The target is DsrE, a bacterial sulfur reduction protein, and the binder is a nanobody. All of the structures and outcomes described here come from computational prediction, and none has been measured in an experiment.

The target sequence, which may represent a single domain of the protein, is: MARNLQEVSTVEAQKKVLIIQTSGLKTPERIPAPFFIATTAAAMDMDATVVFTMQGASIVRKGAAERTRIKEGGATIASFLDQAIESGVKLMVCHQALDLVGMEPDDCIEAVQEVVGAAAMLDMALESDIVLTF

The starting nanobody sequence is: QVQLVETGGGLVQPGGSLRLSCTASGFESPYAPEHWVRQAPGKGLEWLSSIGLKKSDKSYADSVKGRFTISRDNAKNTLYLQMNSLQPDDTAVYFCARGDYSFGSGAMAYWGQGTQVTVSS

Modelled complex:
């Protein structure tokens, strides 16, 4: 009986999580879950990526996260975003989302290092073990 | 059908200036790292300058540093090379090249047809 199948299977590949963030600063209550899940995935040694689409690109405008609270009296968006960055979560933005919200790559926070399009998003999704949208 | 088109080449006297333009079309993303490269008669390709995804991310070859300035107008999807203090050794065909994050970042995957710059009395 293969008593150590776990040893053979768990060493080989890092699981990939792709989060497609569509919600932005107009619905701040929707923002904590994707970052909490991404941070948790990174803590579990997964390769976690958040791609900001649609209004979600507004989250990564310089200064915006620090000025936006989840709810009155609560934590800022920045607390969740910074924790995800510190945990090694990768941040990318869709170029059409930048256009939608009136941004250029220079308007994004430093942690955003890539701008992607639909083909790249499909390639990443095909290589991901988990794809979630918010 | 993606396309890069260089313009602005021509004949100029030593010490003169030219501004090259490279207009991109057909790419899914308007944002990519972009480069200027030249080829002098009978020589290989020489990298001159690059501009990254963010416009402040610029680099230059030592041979052109201080004389050439790379810039980009994202609204016009146009890359520029301002060339000052031109000398006969700058005579070459000048190409723009572009990466594509959809197929791997940093590579010079796409090239224009080039524009001739001739520095001569």
């Amino acid at each position: 009986m293969a008593r150590n199948l776990q040893e053979v299977s768990t060493v080989e590949a890092q699981k990939k999580v792709l989060i497609i963030q569509t919600s932005g600063l107009k619905t701040p209550e929707r923002i904590p879950a994707p970052f909490f899940i991404a941070t948790t995935a990174a803590a579990m040694d997964m390769d976690a990526t958040v791609v900001f689409t649609m209004q979600g690109a507004s989250i990564v405008r310089k200064g915006a996260a620090e000025r936006t609270r989840i709810k009155e009296g609560g934590a800022t968006i920045a607390s969740f975003l910074d924790q995800a960055i510190e945990s090694g979560v990768k941040l990318m933005v869709c170029h059409q989302a930048l256009d939608l919200v009136g941004m250029e790559p220079d308007d994004c926070i430093e942690a955003v290092q890539e701008v992607v399009g639909a083909a790249a998003m499909l390639d990443m999704a095909l290589e991901s073990d988990i794809v979630l949208t918010f | 059908q993606v396309q890069l088109v260089e313009t602005g080449g021509g004949l100029v006297q030593p010490g003169g200036s030219l501004r090259l333009s490279c207009t991109a079309s057909g790419f899914e993303s308007p944002y990519a790292p972009e480069h200027w490269v030249r080829q002098a008669p009978g020589k290989g390709l020489e990298w001159l300058s690059s501009i990254g995804l963010k416009k402040s991310d610029k680099s230059y070859a030592d041979s052109v540093k201080g004389r050439f300035t790379i810039s980009r107008d994202n609204a016009k999807n146009t890359l520029y090379l301002q060339m000052n203090s031109l000398q006969p050794d700058d005579t070459a065909v000048y190409f723009c090249a572009r990466g594509d994050y959809s197929f791997g970042s940093g590579a010079m995957a796409y090239w224009g047809q080039g524009t001739q710059v001739t520095v001569s009395s």

The site on DsrE combines helix, loop and strand. H95 and L98 lie in a helical segment, and the acidic E104 and D106 flank P105. A loop from C108 to Q113 leads into a strand formed by E114, V115 and V116, after which G117 turns into a helical stretch bearing A118, A119, A120 and M124. M92, on another strand, adds nonpolar surface.

In the starting nanobody, CDR1 residues E28, S29, P30 and Y31 gather around the target's H95. CDR2 residues L53, K54 and K55 cover the stretch from the target's E104 to V115, and the framework residue N74 forms a hydrogen bond with E104. Every mutation below is in the nanobody, and each variant is compared with the parent sequence, meaning the best design up to that point.

The CDR1 mutation E28S is predicted to be harmful. In the parent sequence, the glutamate lies against the target's G117 and accepts a hydrogen bond from the backbone of A118, while its own backbone bonds to H95. The serine variant has no reliably modelled position on the target. A short, neutral side chain probably cannot replace the carboxylate, and E28 stays.

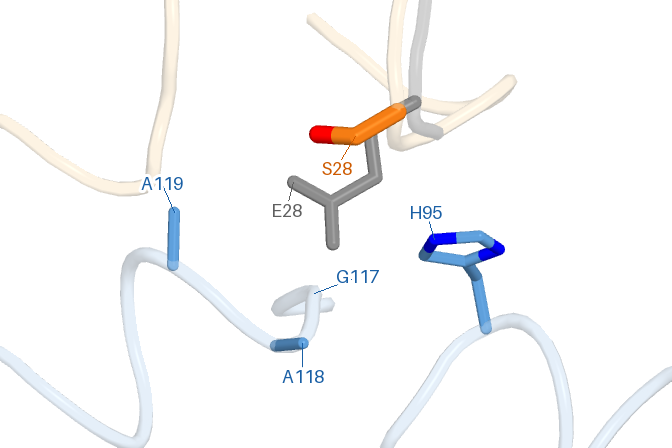
The E28S mutation is shown with the old side chain in gray, the new one in orange, and target residues H95, G117, A118 and A119 in blue. In every panel, a dashed line is a polar contact in that particular model; the text follows the consensus of the predictions, so the two can differ.

At the next position, S29Q decreases predicted affinity. The original serine rests against the target's H95, whereas with glutamine the placement of the nanobody becomes uncertain. There may be too little room for a longer side chain, although no dependable new contacts are available to confirm this.

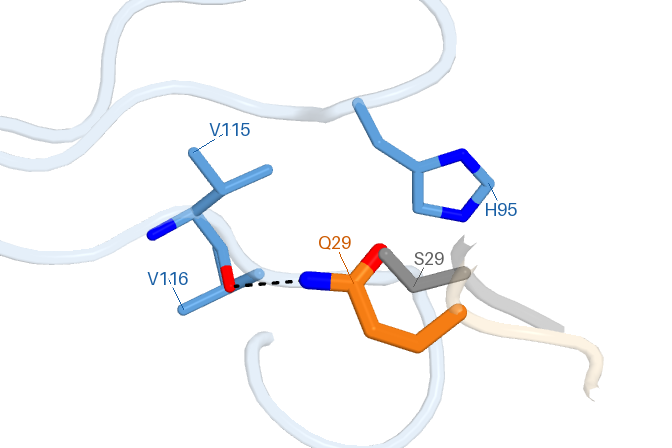
The S29Q mutation is shown with target residues H95, V115 and V116.

In CDR2, L53I is computed to be favorable. Leucine contacts the target's P105, Q113, E114 and V115, and isoleucine keeps all of these except V115. Elsewhere, the nanobody's K54 gains a hydrogen bond to the backbone of E110 and its F103 meets M92, while its K55 loses a salt bridge to E104. Since isoleucine adds no contact of its own, the benefit may come from the way its different branching lets nearby residues settle. L53I enters the parent sequence.

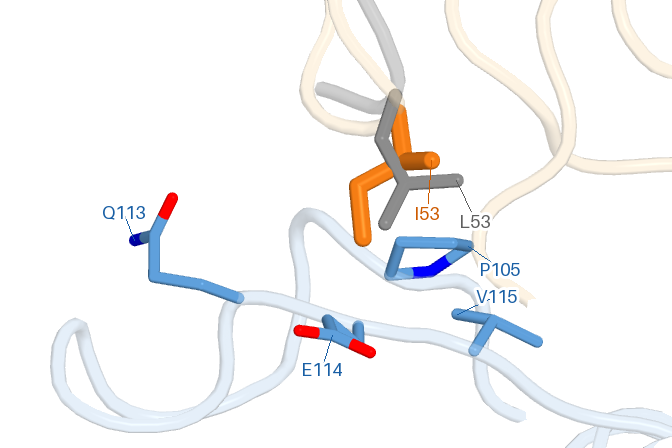
The L53I mutation is shown beside target residues P105, Q113, E114 and V115.

A variant combining Y31H in CDR1 with S56E in CDR2 is predicted to bind much more weakly. Y31 normally lies among the target's H95, L98, P105 and V115, while S56 only grazes D106. No trustworthy complex emerges for the variant. Histidine offers a smaller, more polar ring, and glutamate brings negative charge near an acidic part of the target. Either could be responsible, and neither is kept.

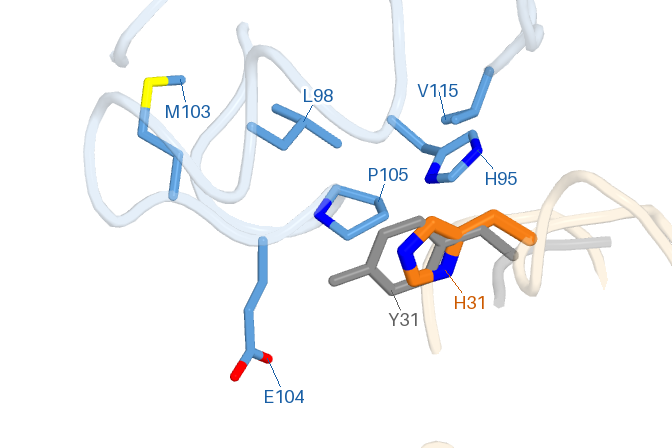
The Y31H mutation is shown among target residues H95, L98, M103, E104, P105 and V115.

Pairing E28W in CDR1 with S102V in CDR3 makes predicted affinity fall sharply. In the parent sequence, E28 engages the target's H95, G117 and A118, and S102 has no persistent partner. The variant cannot be placed with confidence. Exchanging a hydrogen-bonding carboxylate for a bulky indole is a plausible cause, but the effect of the valine cannot be separated from it.

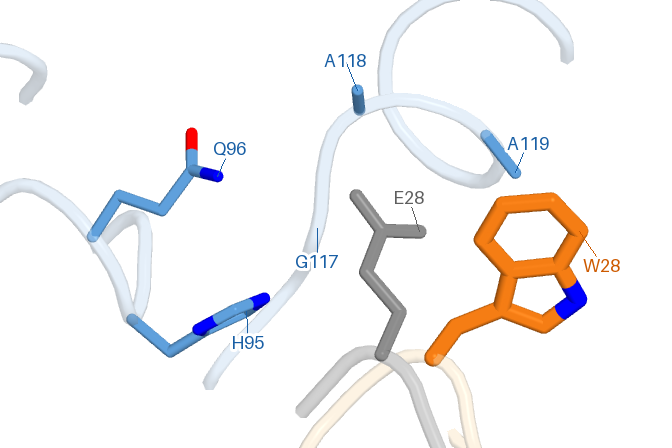
The E28W mutation appears with target residues H95, Q96, G117, A118 and A119.

Together, K55R in CDR2 and F103R in CDR3 are predicted to be helpful. R55 preserves the lysine's contact and backbone hydrogen bond with the target's D106, and adds salt bridges to both E104 and D106. The broad guanidinium group of arginine is well suited to neighboring carboxylates. R103 gives up the phenylalanine's contacts with the target's M92 and M124 and finds no lasting replacement, but the nanobody's Y101 takes over those methionines. Its E28 also gains a hydrogen bond to the backbone of A119. The salt bridges are an appealing explanation, though the gain can be assigned only to the pair. Both mutations are carried forward.

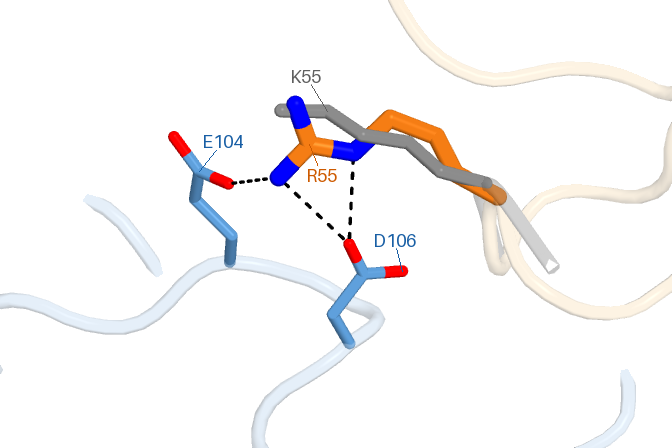
The K55R mutation is shown with target residues E104 and D106.

The CDR3 mutation Y101F is predicted to be harmless, leaving affinity about the same. Tyrosine touches the target's M92, E114, A120 and M124, and phenylalanine retains these while adding V116. The hydroxyl therefore seems to contribute little, and the added contact brings no evident advantage. The parent sequence keeps Y101.

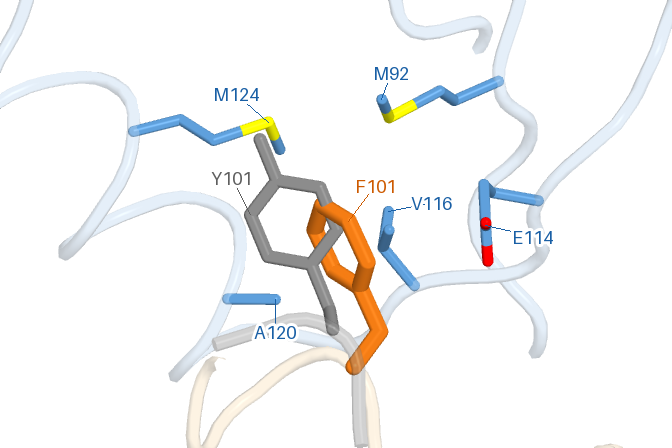
The Y101F mutation is shown among target residues M92, E114, V116, A120 and M124.

With Y101R at the same position, predicted affinity rises. Arginine still lies against the target's E114, A120 and M124, and although it loses M92, it forms a salt bridge with E114. The nanobody's E28 also comes into closer contact with A119. Arginine probably suits this mixed surface because its hydrocarbon stem can cover nonpolar atoms while its tip pairs with the acid, a charge interaction neither aromatic residue offers. R101 joins the parent sequence.

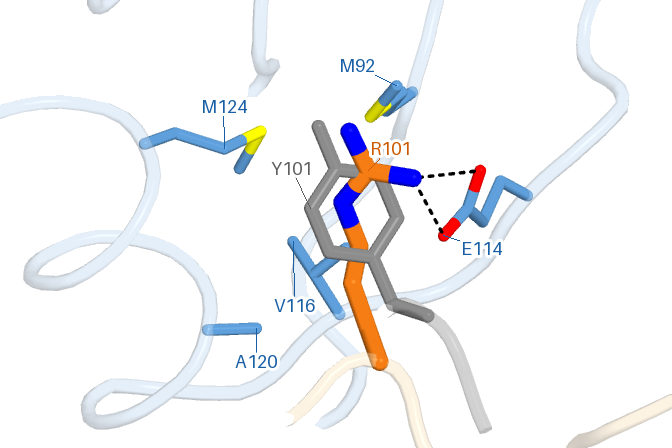
The Y101R mutation is shown among target residues M92, E114, V116, A120 and M124.

Back in CDR1, E28L is computed to be strongly unfavorable. The glutamate now fits against the target's G117, A118 and A119, bonding to the backbone of both alanines, and its main chain still bonds to H95. Leucine retains only a faint contact with H95. The nanobody's I53 also loses Q113, and its R101 loses A120 and M124. A nonpolar side chain cannot accept hydrogen bonds, and the wider losses suggest that position 28 helps to seat the other loops.

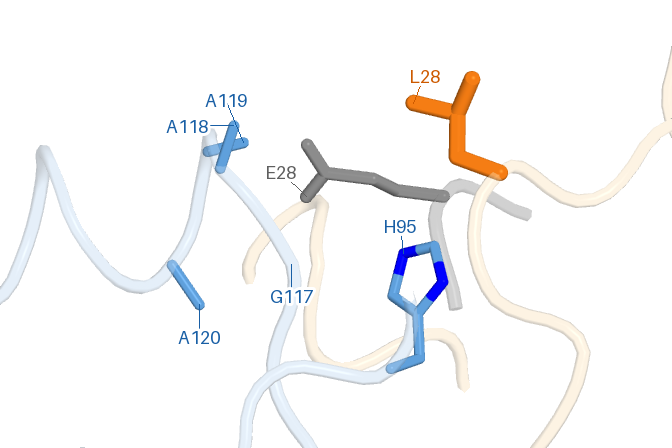
The E28L mutation appears with target residues H95 and G117 through A120.

The E28Y variant is predicted to bind far more weakly than the parent sequence. Tyrosine merely brushes the target's H95, Q96, G117 and A118, reproducing none of the glutamate's hydrogen bonds, and the nanobody's R101 parts from M124. Although tyrosine has a polar tip, its large, rigid ring presumably cannot deliver that group to the spot the carboxylate occupies.

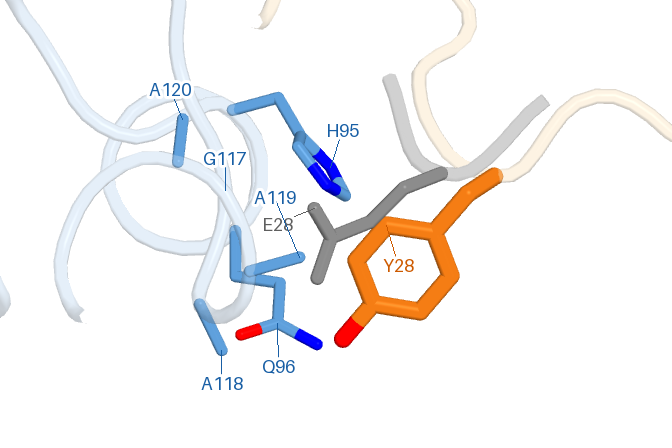
The E28Y mutation is shown with target residues H95, Q96 and G117 through A120.

Predicted affinity falls with S29R. Arginine exchanges the serine's contact with the target's H95 for a hydrogen bond to the backbone of V115. Next door, the nanobody's E28 loses its hydrogen bonds with H95 and A118 and its contact with G117. The new bond apparently does not repay this disturbance. Taken with S29Q, the result suggests that long side chains are hard to accommodate at position 29.

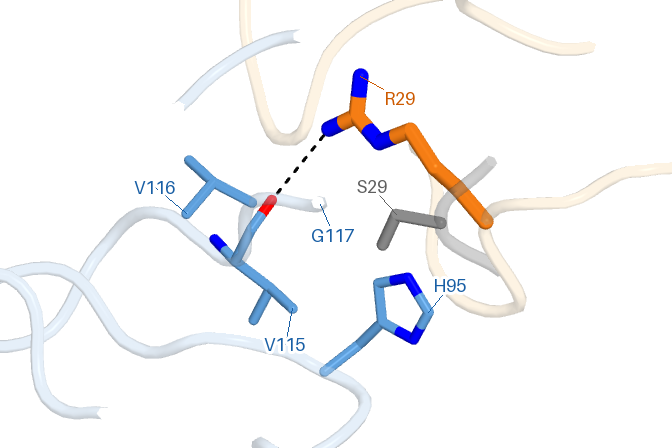
The S29R mutation is shown beside target residues H95, V115, V116 and G117.

The mutation E28H is predicted to be harmful. Histidine keeps the main-chain hydrogen bond to the target's H95, which needs no particular side-chain group, but loses the glutamate's interactions with G117, A118 and A119. The nanobody's R101 also fits less closely against E114 and M124. A mostly neutral imidazole seems a poor substitute for a carboxylate facing backbone amides.

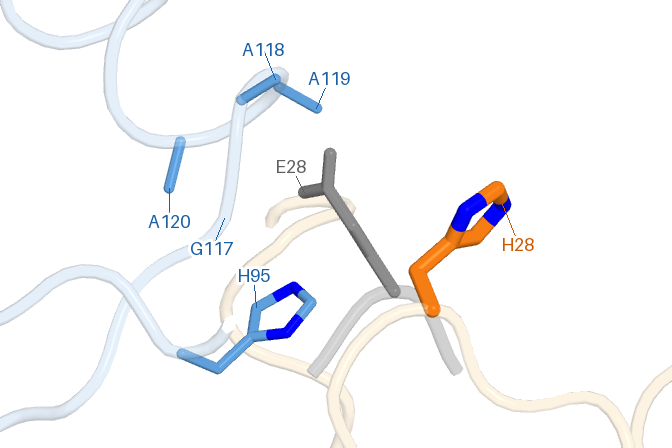
The E28H mutation appears with target residues H95 and G117 through A120.

Further along CDR1, P30S is computed to be unfavorable. Proline sits against the target's H95, whereas serine scarcely reaches it. Proline supplies a compact nonpolar surface and also restricts the backbone, so the cost may reflect lost contact, a more flexible loop, or both.

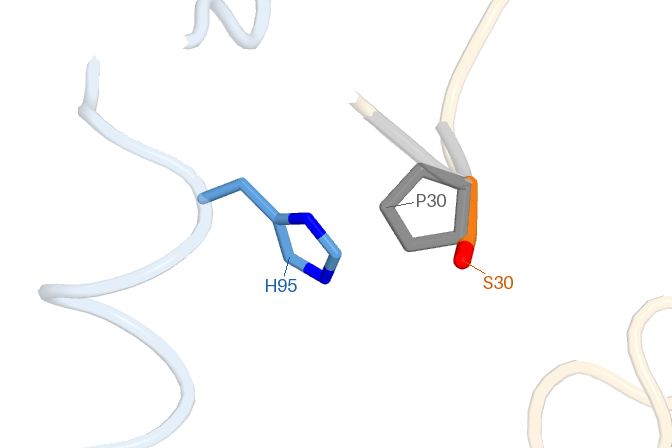
The P30S mutation is shown with target residue H95.

With E28N, predicted affinity decreases. Asparagine retains the backbone hydrogen bond to the target's H95 but none of the glutamate's hold on G117, A118 and A119. Its amide can accept a hydrogen bond in principle, so polarity alone appears insufficient. Because asparagine is both shorter than glutamate and uncharged, this variant does not distinguish reach from charge.

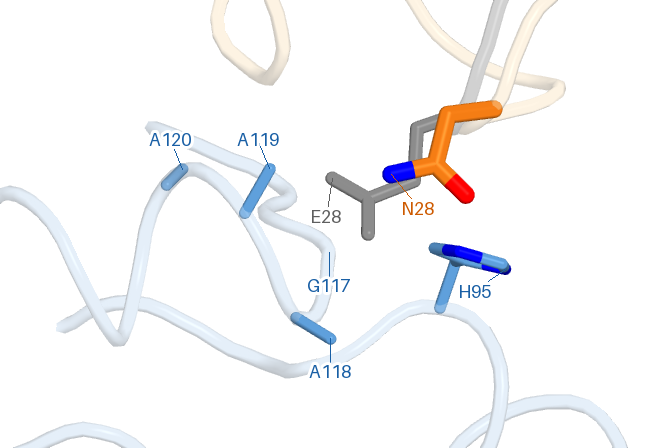
The E28N mutation is shown beside target residues H95 and G117 through A120.

The single mutation Y31N is predicted to be very harmful. The tyrosine spans the target's H95, L98, P105 and V115, and with asparagine in its place the model settles on no reliable binding arrangement. A small amide probably cannot cover this largely nonpolar patch. Unlike the earlier paired mutation, this variant isolates the importance of position 31.

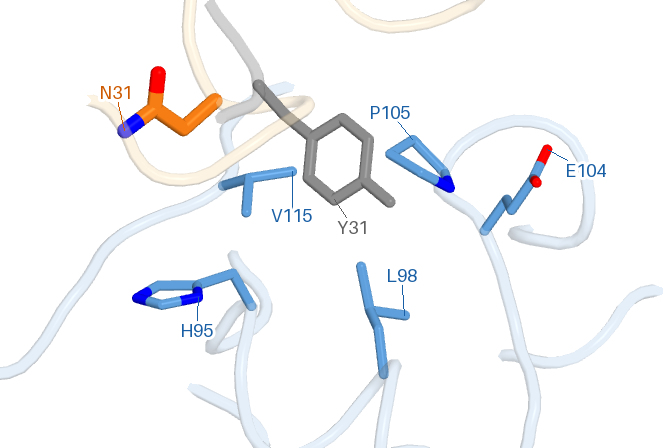
The Y31N variant is laid onto the earlier design's pose, with target residues H95, L98, E104, P105 and V115.

In CDR2, K54A causes a large fall in predicted affinity. Lysine runs alongside the target's P105 and C108 and donates hydrogen bonds to the backbone of I109, E110 and V112. Alanine makes only glancing contact with P105 and D106. The target loop appears to offer a cluster of carbonyl oxygens to the lysine's ammonium group, and a methyl group can neither reach nor bond to them. K54 is retained.

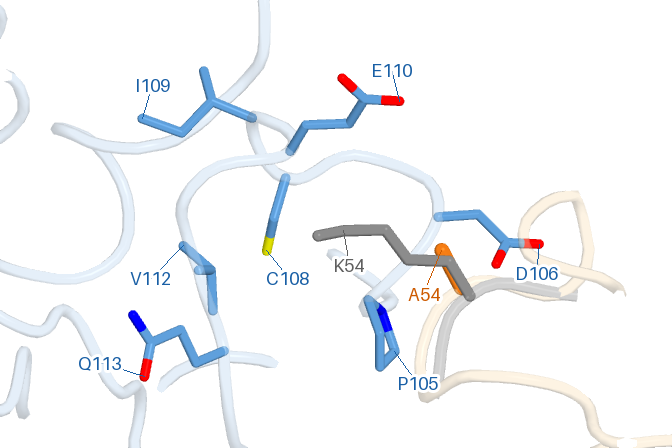
The K54A mutation is shown with target residues P105, D106, C108, I109, E110, V112 and Q113.

In CDR1, the E28D variant is predicted to bind more tightly. Aspartate keeps the hydrogen bonds with the target's H95, A118 and A119 and adds others to the backbone of G117 and A120, while resting against G117 and A119. The nanobody's S29 gains contact with V116, and its Y31 loses L98. The first turn of a helix exposes backbone amides and carries a partial positive charge, and the shorter acid probably caps it more neatly. The contrast with asparagine, which is similar in size, suggests that the charge matters as well as the fit. E28D is kept.

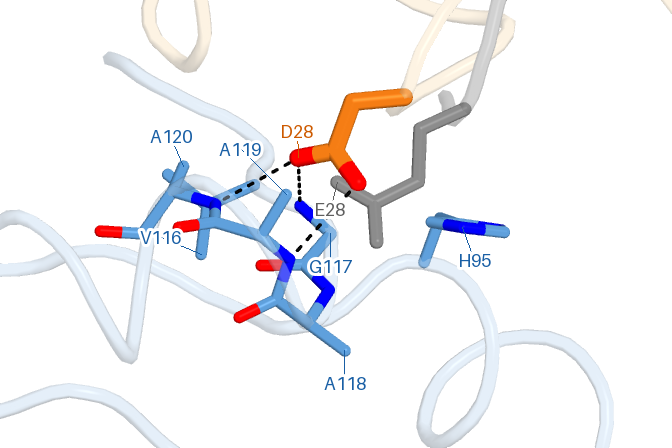
The E28D mutation is shown with target residues H95 and V116 through A120.

The best design of the series carries E28D, L53I, K55R, Y101R and F103R. It is predicted to bind far more tightly than the starting nanobody, and its interface is modelled with confidence.

Its sequence is: QVQLVETGGGLVQPGGSLRLSCTASGFDSPYAPEHWVRQAPGKGLEWLSSIGIKRSDKSYADSVKGRFTISRDNAKNTLYLQMNSLQPDDTAVYFCARGDRSRGSGAMAYWGQGTQVTVSS

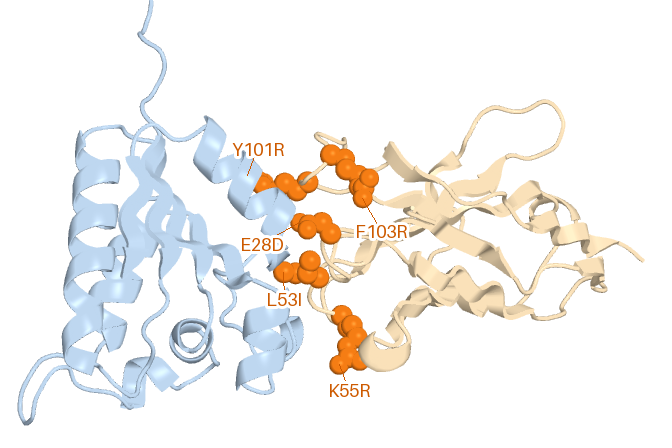
The whole final complex is shown with the target in pale blue, the nanobody in pale orange, and the side chains that differ from the start as orange spheres.

For this face of DsrE, the predictions favor a binder that meets exposed target backbone with charged side chains. Binder position 28 calls for a carboxylate at the start of the helix following the target's G117, with aspartate preferred to glutamate. Position 54 is well served by lysine, which reaches the carbonyls of the target's I109, E110 and V112. Shape-matched contacts support these anchors: tyrosine at 31 over the target's H95, P105 and V115, a small serine at 29 and proline at 30 beside H95, and isoleucine rather than leucine at 53.

The predictions also favor positive charge opposite the target's acids. Arginine at binder position 101 pairs with E114 while covering nearby nonpolar surface. Arginine at 55 bridges E104 and D106, although its benefit is seen only together with F103R. The changes to avoid are loss of the acid at 28, especially to a bulky hydrophobic or aromatic residue such as leucine or tyrosine, long side chains at 29, serine in place of the proline at 30, a small polar residue at 31, and truncation of the lysine at 54.